The target is a DUF3795 domain-containing protein from Eubacteriales.

Target sequence: MDKLIAYCGINCSTCPLFIATSTENISLKQELADKWGEIYKRTFDIEEMKCYGCKSGRKFFLSDKCNITQCNTSKGIHTCKQCSNSPCKRINEFYEWQKNNKTGVEFI

Starting nanobody, numbered sequentially like the target rather than by an antibody scheme: QVQLVESGGGLVQAGGSLRLSCAASGFTDDYLLLAWYRQAPGKEREWVAAIIRKDGSTKYADSVKGRFTISRDNAKNTVYLQMNSLKPEDTAVYYCYVYEDYIYWGQGTQVTVSA

Predicted structure:
């Protein structure tokens, strides 16, 4: 099982926040905080810019409210691609939001 | 639009060296991260090395530390991966990666290390 593929399908191994976290790079974290601050319409501080993947238990704080993770775990599946109802409205809206807001994350 | 073209792959005996190049076009000076990834047959694509634009710092996967060096030549818009002391387990397709507004990938270049 690849722990670096999120429940929603994001490839954590290519995600810039995961890279910044795993390399402990403050400059990249600040660049991301600025970029994602514009996207999410809020200020991020450096302490918030960390993520080890949603399956690690040490994830980006916005993922704590992630209903996609909750849905997957309640069904005992590891990604939305394993769901018989996929793609559903919830995951399609998530994909579209990420694309429209240009977060730049990669899906598998 | 960003386009990345890798070159420099090939067949080499264990212990040998190769230098990969990634020619980049179409991006601004606002990229955040440059990296190399590799993918062996039947395996997941894995991160190898990264160089951060702002401070020029470099980071490496444990499996390649001391053997591989990532660098860039901003005048040529080119990223390099110098690979020394190559091992058969380094055999993979190597991909250039740029993060700016999206993640951009090159087409890949094959590296094959024979025993």
């Amino acid at each position: 099982m690849d722990k670096l593929i999120a429940y929603c399908g994001i490839n954590c191994s290519t995600c810039p926040l995961f890279i910044a976290t795993s390399t402990e790079n403050i400059s990249l974290k600040q660049e991301l905080a600025d970029k994602w601050g514009e996207i999410y319409k809020r200020t991020f501080d450096i302490e918030e810019m960390k993520c080890y993947g949603c399956k690690s238990g040490r994830k980006f704080f916005l993922s704590d409210k992630c209903n996609i993770t909750q849905c997957n775990t309640s069904k005992g599946i590891h990604t939305c691609k394993q769901c018989s109802n996929s793609p559903c409205k919830r995951i399609n809206e998530f994909y579209e939001w990420q694309k429209n807001n240009k977060t730049g994350v990669e899906f598998i | 639009q960003v386009q990345l073209v890798e070159s420099g792959g090939g067949l080499v005996q264990a212990g040998g060296s190769l230098r990969l190049s990634c020619a980049a076009s179409g991006f601004t000076d606002d990229y955040l991260l440059l990296a190399w990834y590799r993918q062996a047959p039947g395996k997941e694509r894995e991160w190898v090395a990264a160089i951060i634009r702002k401070d020029g710092s470099t980071k490496y996967a444990d499996s390649v530390k001391g053997r591989f060096t990532i660098s860039r030549d901003n005048a040529k818009n080119t990223v390099y991966l110098q690979m020394n002391s190559l091992k058969p387990e380094d055999t993979a397709v190597y991909y250039c990666y740029v993060y700016e507004d999206y993640i951009y990938w090159g087409q890949g270049t094959q590296v094959t290390v024979s025993a």

All structures and binding outcomes here are computed, not measured.

The first variant makes Y97N in the binder's CDR3, where the tyrosine lies against target T14 and hydrogen-bonds to its backbone. Predicted binding weakens relative to the starting design, which remains the current lead. No reliable bound structure emerges, but asparagine is probably too short to replace the tyrosine's contacts.

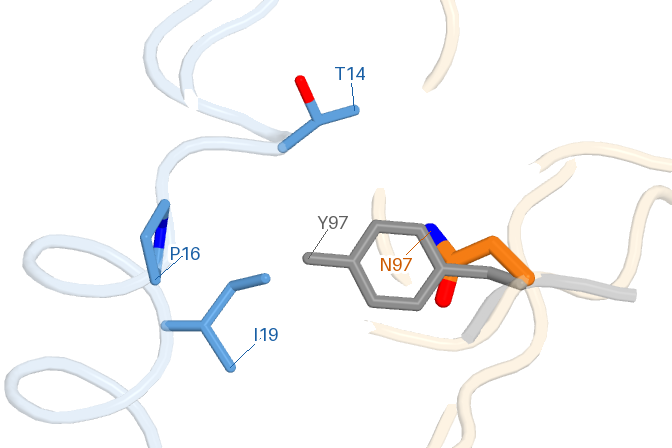
Y97N near target T14, P16 and I19, with the old side chain gray, the new one orange and target residues blue. Here and below, any dashes link polar atoms that lie close in one sampled model; the text goes by what most predictions agree on, which may be fewer bonds.

S57R replaces a CDR2 serine that hydrogen-bonds to target N25. The substitution is predicted to harm binding and is dropped. The complex cannot be modelled confidently; a long, charged arginine may fit poorly where a small polar group sat.

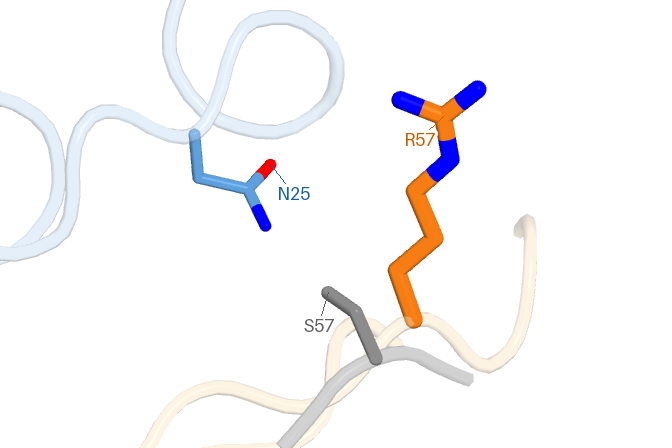
S57R beside target N25.

D55V in CDR2 comes together with E100N and Y102I in CDR3. Binder D55 hydrogen-bonds to target S27, the backbone of E100 bonds to target K35, and Y102 grazes target K99, K102 and G104. This form is expected to grip the target less tightly, so the lead stands. Its placement is uncertain, and although valine cannot make aspartate's side-chain hydrogen bond, no one substitution can be blamed.

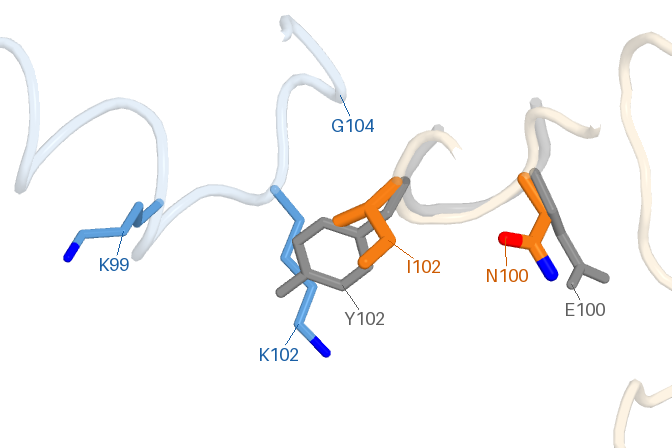
Y102I and E100N with target K99, K102 and G104.

L32M changes a CDR1 leucine that rests on the target's E31 and L32. Applied to the current lead, it favors predicted binding and is carried forward. Methionine keeps those contacts and reaches target K35, while binder Y99 loses a hydrogen bond to target W36. An unbranched, flexible side chain probably follows this helix surface better.

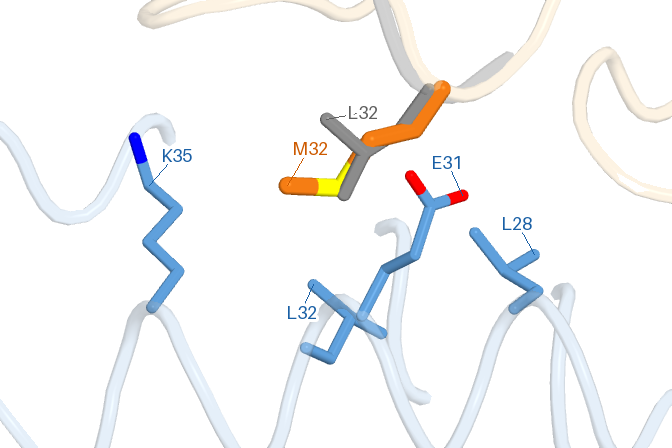
Binder L32M against target L28, E31, L32 and K35.

Y99L alters a CDR3 tyrosine that nestles among target P16, L32, K35 and G104 and hydrogen-bonds to the backbone of T103. Computed binding is much weaker, and the lead is unchanged. No dependable pose is found. Leucine has neither the broad ring nor the hydroxyl, and likely leaves this site underfilled.

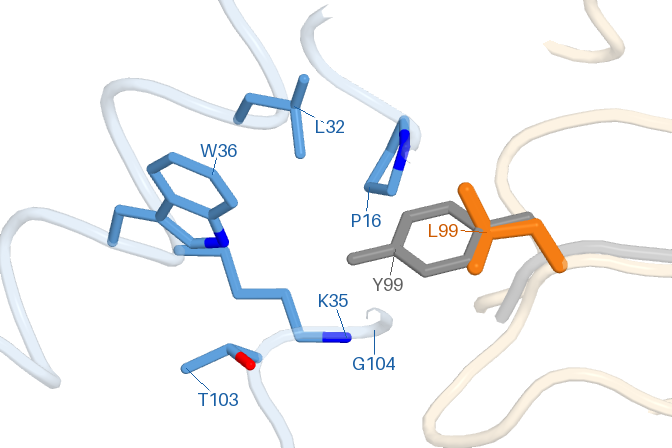
Y99L among target P16, L32, K35, W36, T103 and G104.

Y99F removes only the hydroxyl from that same tyrosine. For predicted binding this is harmful, and the tyrosine stays. Phenylalanine keeps the ring's contacts but loses the bond to target T103, and binder M32 loses touch with target L32. Since leucine fares worse still, both ring and hydroxyl appear to contribute.

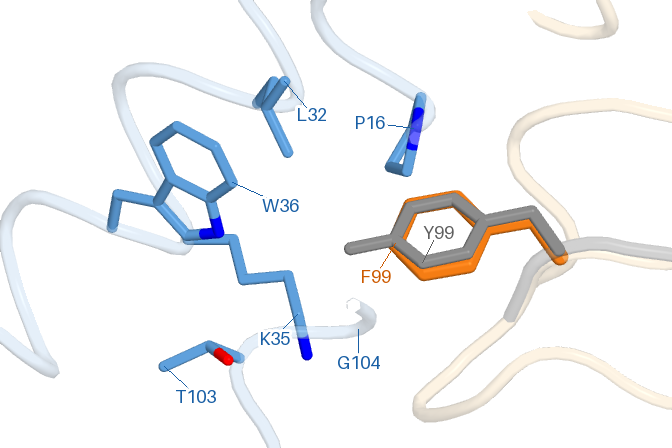
Y99F with target P16, L32, K35, W36, T103 and G104.

Y102Q replaces a CDR3 tyrosine that leans on target G104 in the current lead. The modelled variant holds the target about as tightly and is not adopted. Glutamine only brushes G104, suggesting that this contact contributes little.

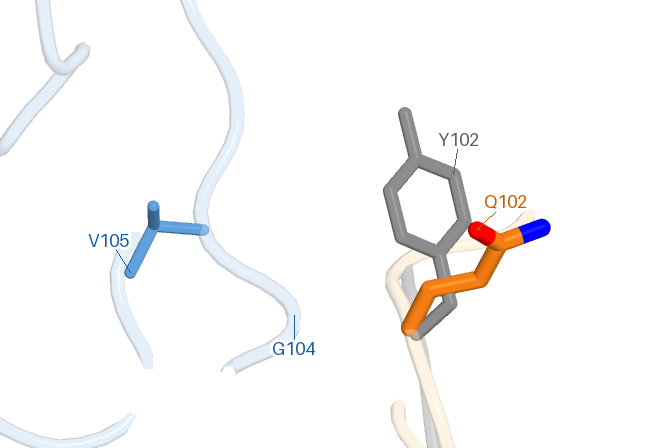
Y102Q near target G104 and V105.

S57N returns to the binder serine that bonds to target N25. The substitution is roughly neutral for predicted binding, so the serine remains. Asparagine makes only glancing contact with N25. That hydrogen bond seems dispensable, which points to size or charge as the earlier difficulty with arginine.

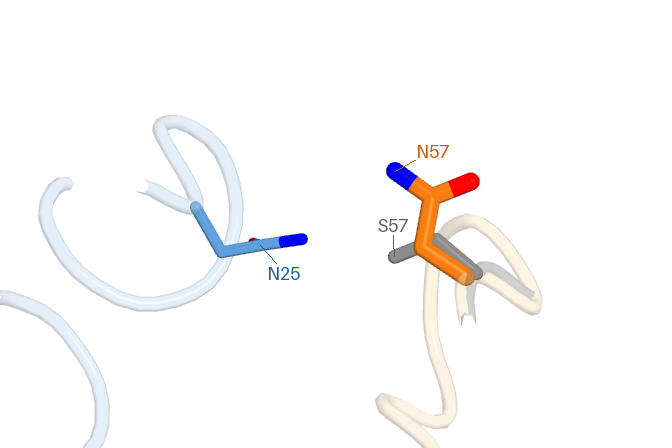
S57N beside target N25.

Y97M puts methionine in place of the binder tyrosine that covers target T14 and bonds to its backbone. Predicted binding falls sharply, and the lead is kept. The model gives no trustworthy complex. As with asparagine, the likely problem is losing a rigid ring that positions a hydroxyl against the target backbone.

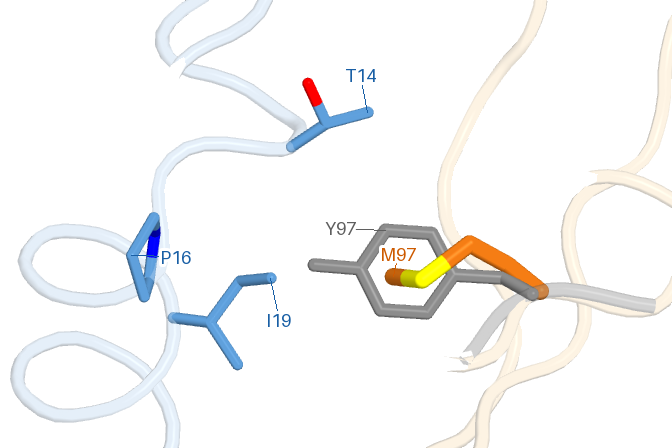
Y97M near target T14, P16 and I19.

The next variant combines S57N and K59F in CDR2 with E100Q in CDR3. In the current lead, S57 bonds to target N25, K59 lies on target T23 and bonds to its backbone, and E100 just reaches target K35. The combination is computed to benefit binding and becomes the current lead. Binder F59 spreads over T23 and N25, the backbone of Q100 bonds to K35, and N57 only skims N25. S57N was neutral alone, so the other substitutions are likelier contributors, though this variant cannot separate them.

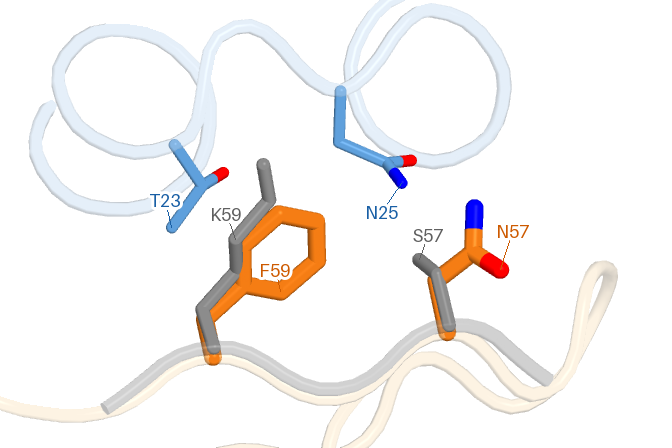
K59F and S57N against target T23 and N25.

F59K restores lysine in place of the binder ring lying across target T23 and N25. This form is predicted to hold the target less tightly, and phenylalanine is retained. Lysine touches T23 but not N25. The reversion isolates position 59 and supports a contribution from F59, probably because its flat face covers more target surface.

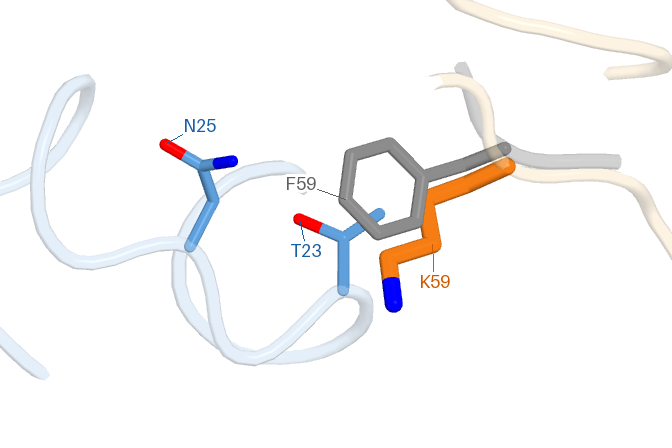
F59K beside target T23 and N25.

I52L and F59I in CDR2 are joined by Y97F. Binder I52 contacts target N25 and L28, F59 covers T23 and N25, and Y97 bonds to the T14 backbone. Together they strongly disfavor predicted binding and are discarded. No convincing pose results. Losing the ring at 59 or the hydroxyl at 97 could matter, as could the new shape at 52, but the effects are entangled.

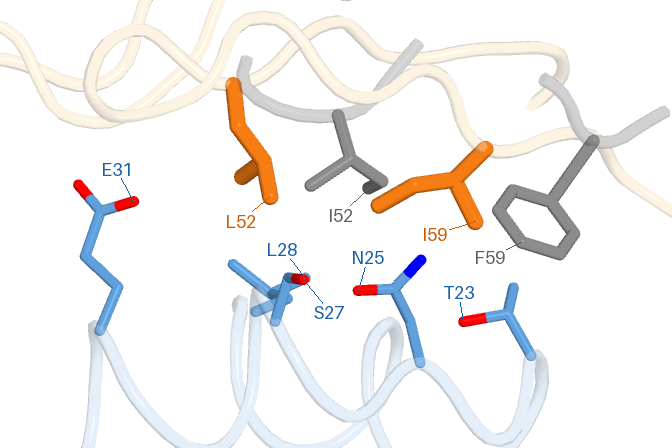
I52L and F59I with target T23, N25, S27, L28 and E31.

D55E lengthens a binder aspartate that now hydrogen-bonds to target N25 and sits against S27. Binding is computed to weaken, so aspartate stays. Glutamate loses the N25 bond and hardly meets S27. Elsewhere, binder E44 comes near the like-charged target D2, and binder D101 loses a backbone bond to target K35. With the charge unchanged, the extra length is the likely cause.

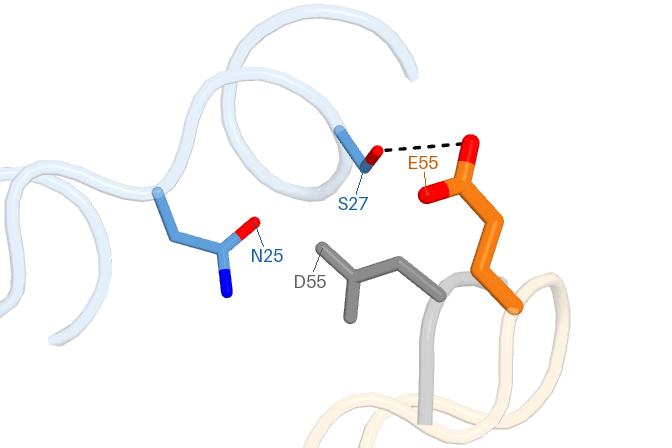
D55E near target N25 and S27.

I52M replaces the branched CDR2 residue touching target N25 and L28. The predicted benefit is large, and this variant becomes the current lead. Methionine lies along target S27, L28 and E31. Around it, binder W47 gains contact with target I19 and T23 and binder N57 bonds to N25, while binder L33 leaves I19 and D55 gives up its N25 bond. The longer, flexible chain may reach the helix better and let its neighbors resettle.

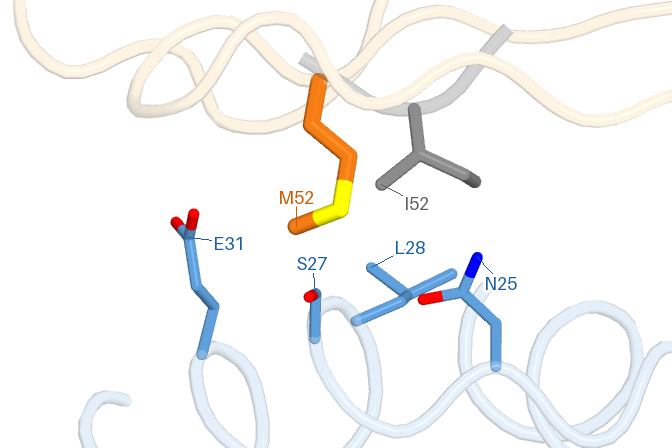
I52M with target N25, S27, L28 and E31.

Y97M is tried again on this lead, where the binder tyrosine still rests on target T14 and bonds to its backbone. The modelled grip is far looser, and the substitution is rejected. Again the binder cannot be placed with confidence, suggesting that gains in CDR2 do not make up for this tyrosine.

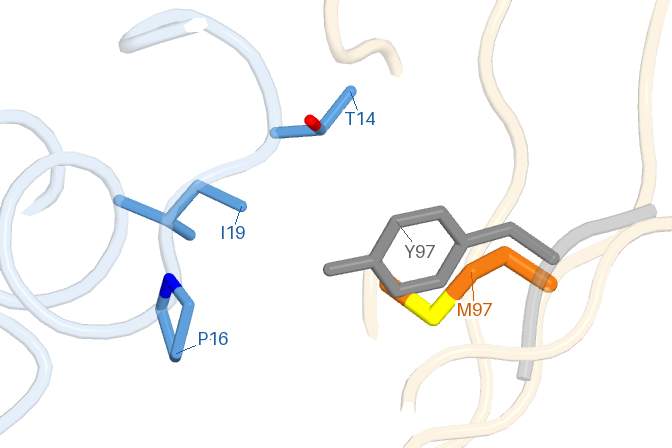
Y97M with target T14, P16 and I19.

K54V in CDR2 accompanies Y99S and I103R in CDR3. Binder K54 touches target E31, I103 touches target T14, and Y99 fills its site with bonds to target W36 and the T103 backbone. The set heavily disfavors computed binding and is not kept. The bound arrangement is unresolved. Earlier results at 99 make the small serine a plausible culprit, but the other substitutions may also contribute.

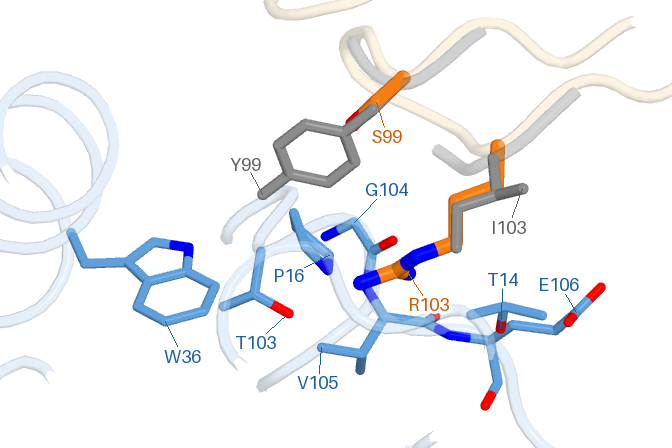
Y99S and I103R laid onto the earlier design's pose, with target T14, P16, W36 and T103 to E106.

D101E extends a CDR3 aspartate that lies against target K102. Predicted binding is weaker, and the lead holds. Glutamate still touches K102, so the contacts do not explain the loss.

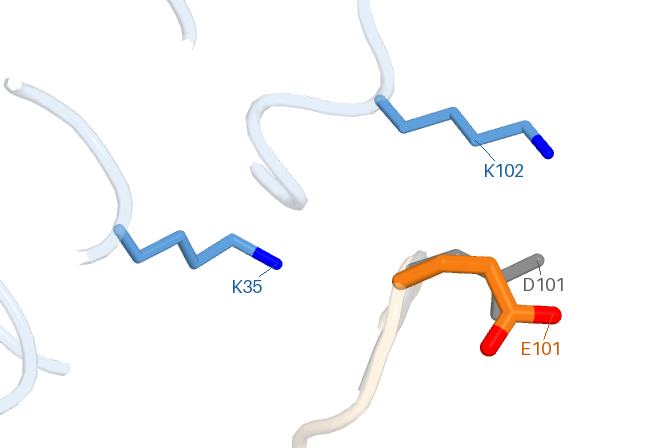
D101E near target K35 and K102.

M32N, N57W and D101E are then made together. Binder M32 spans target L28, E31, L32 and K35, N57 bonds to target N25, and D101 meets target K102. The modelled effect on binding is very harmful, and none is carried forward. There is no credible pose. D101E was already unfavorable alone; a short polar residue at 32 and a bulky ring at 57 may each add to the loss.

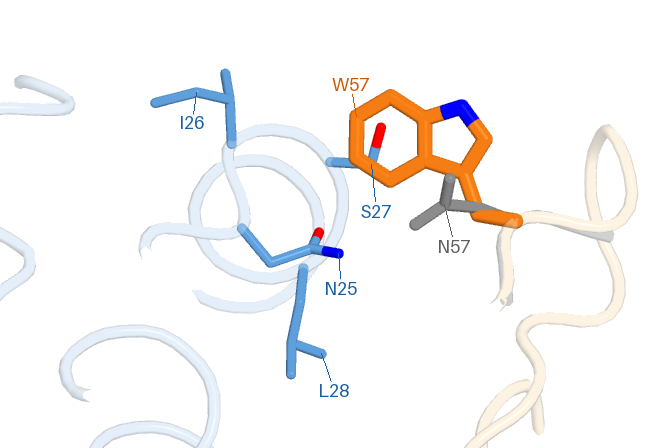
N57W laid onto the earlier design's pose, with target N25, I26, S27 and L28.

M32W places tryptophan where the binder's methionine runs along target L28, E31, L32 and K35. This form is expected to grip much less tightly, and methionine stays. The complex is again uncertain. Tryptophan is probably too broad and rigid for a space that accepts leucine and better suits methionine.

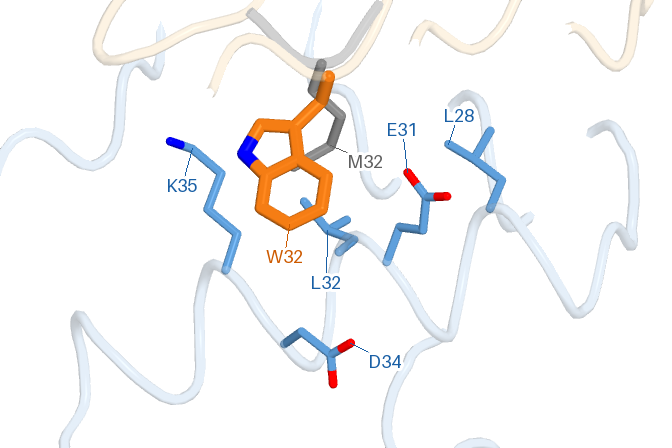
Binder M32W against target L28, E31, L32, D34 and K35.

The best design overall is the lead established by I52M, carrying L32M, I52M, S57N, K59F and E100Q. Its interface is confidently modelled, and its predicted binding is far better than the starting design's.

Final sequence: QVQLVESGGGLVQAGGSLRLSCAASGFTDDYMLLAWYRQAPGKEREWVAAIMRKDGNTFYADSVKGRFTISRDNAKNTVYLQMNSLKPEDTAVYYCYVYQDYIYWGQGTQVTVSA

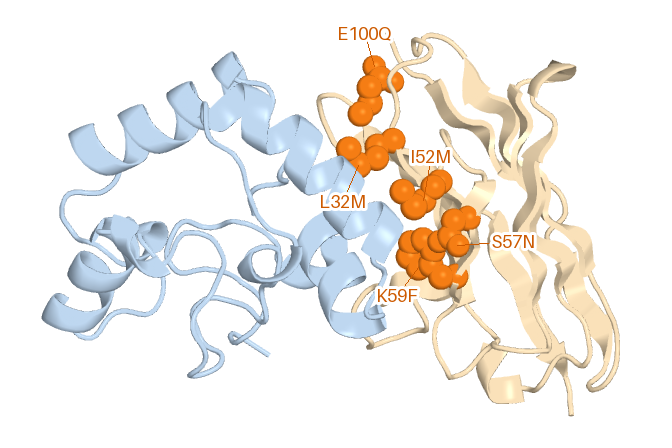
The final complex, with the target pale blue, the binder pale orange and side chains that differ from the start as orange spheres.

Against this target, the predictions favor tyrosines at binder positions 97 and 99, each pairing ring contact with a hydrogen bond to target backbone, at T14 and T103 respectively. They favor flexible methionines at binder 32 and 52 along the target helix from S27 to K35, and phenylalanine over lysine at binder 59, against target T23 and N25. Short side chains suit the nearby polar positions: aspartate at binder 55 and serine or asparagine at 57. Binder 101 also prefers aspartate, while 102 tolerates glutamine, and Q100 was never tested alone. Framework residues Y37, W47 and W105 contact the target too, but were not varied. The predictions argue against replacing the tyrosine at 97 or 99, putting tryptophan at 32 or arginine at 57, and lengthening either aspartate to glutamate.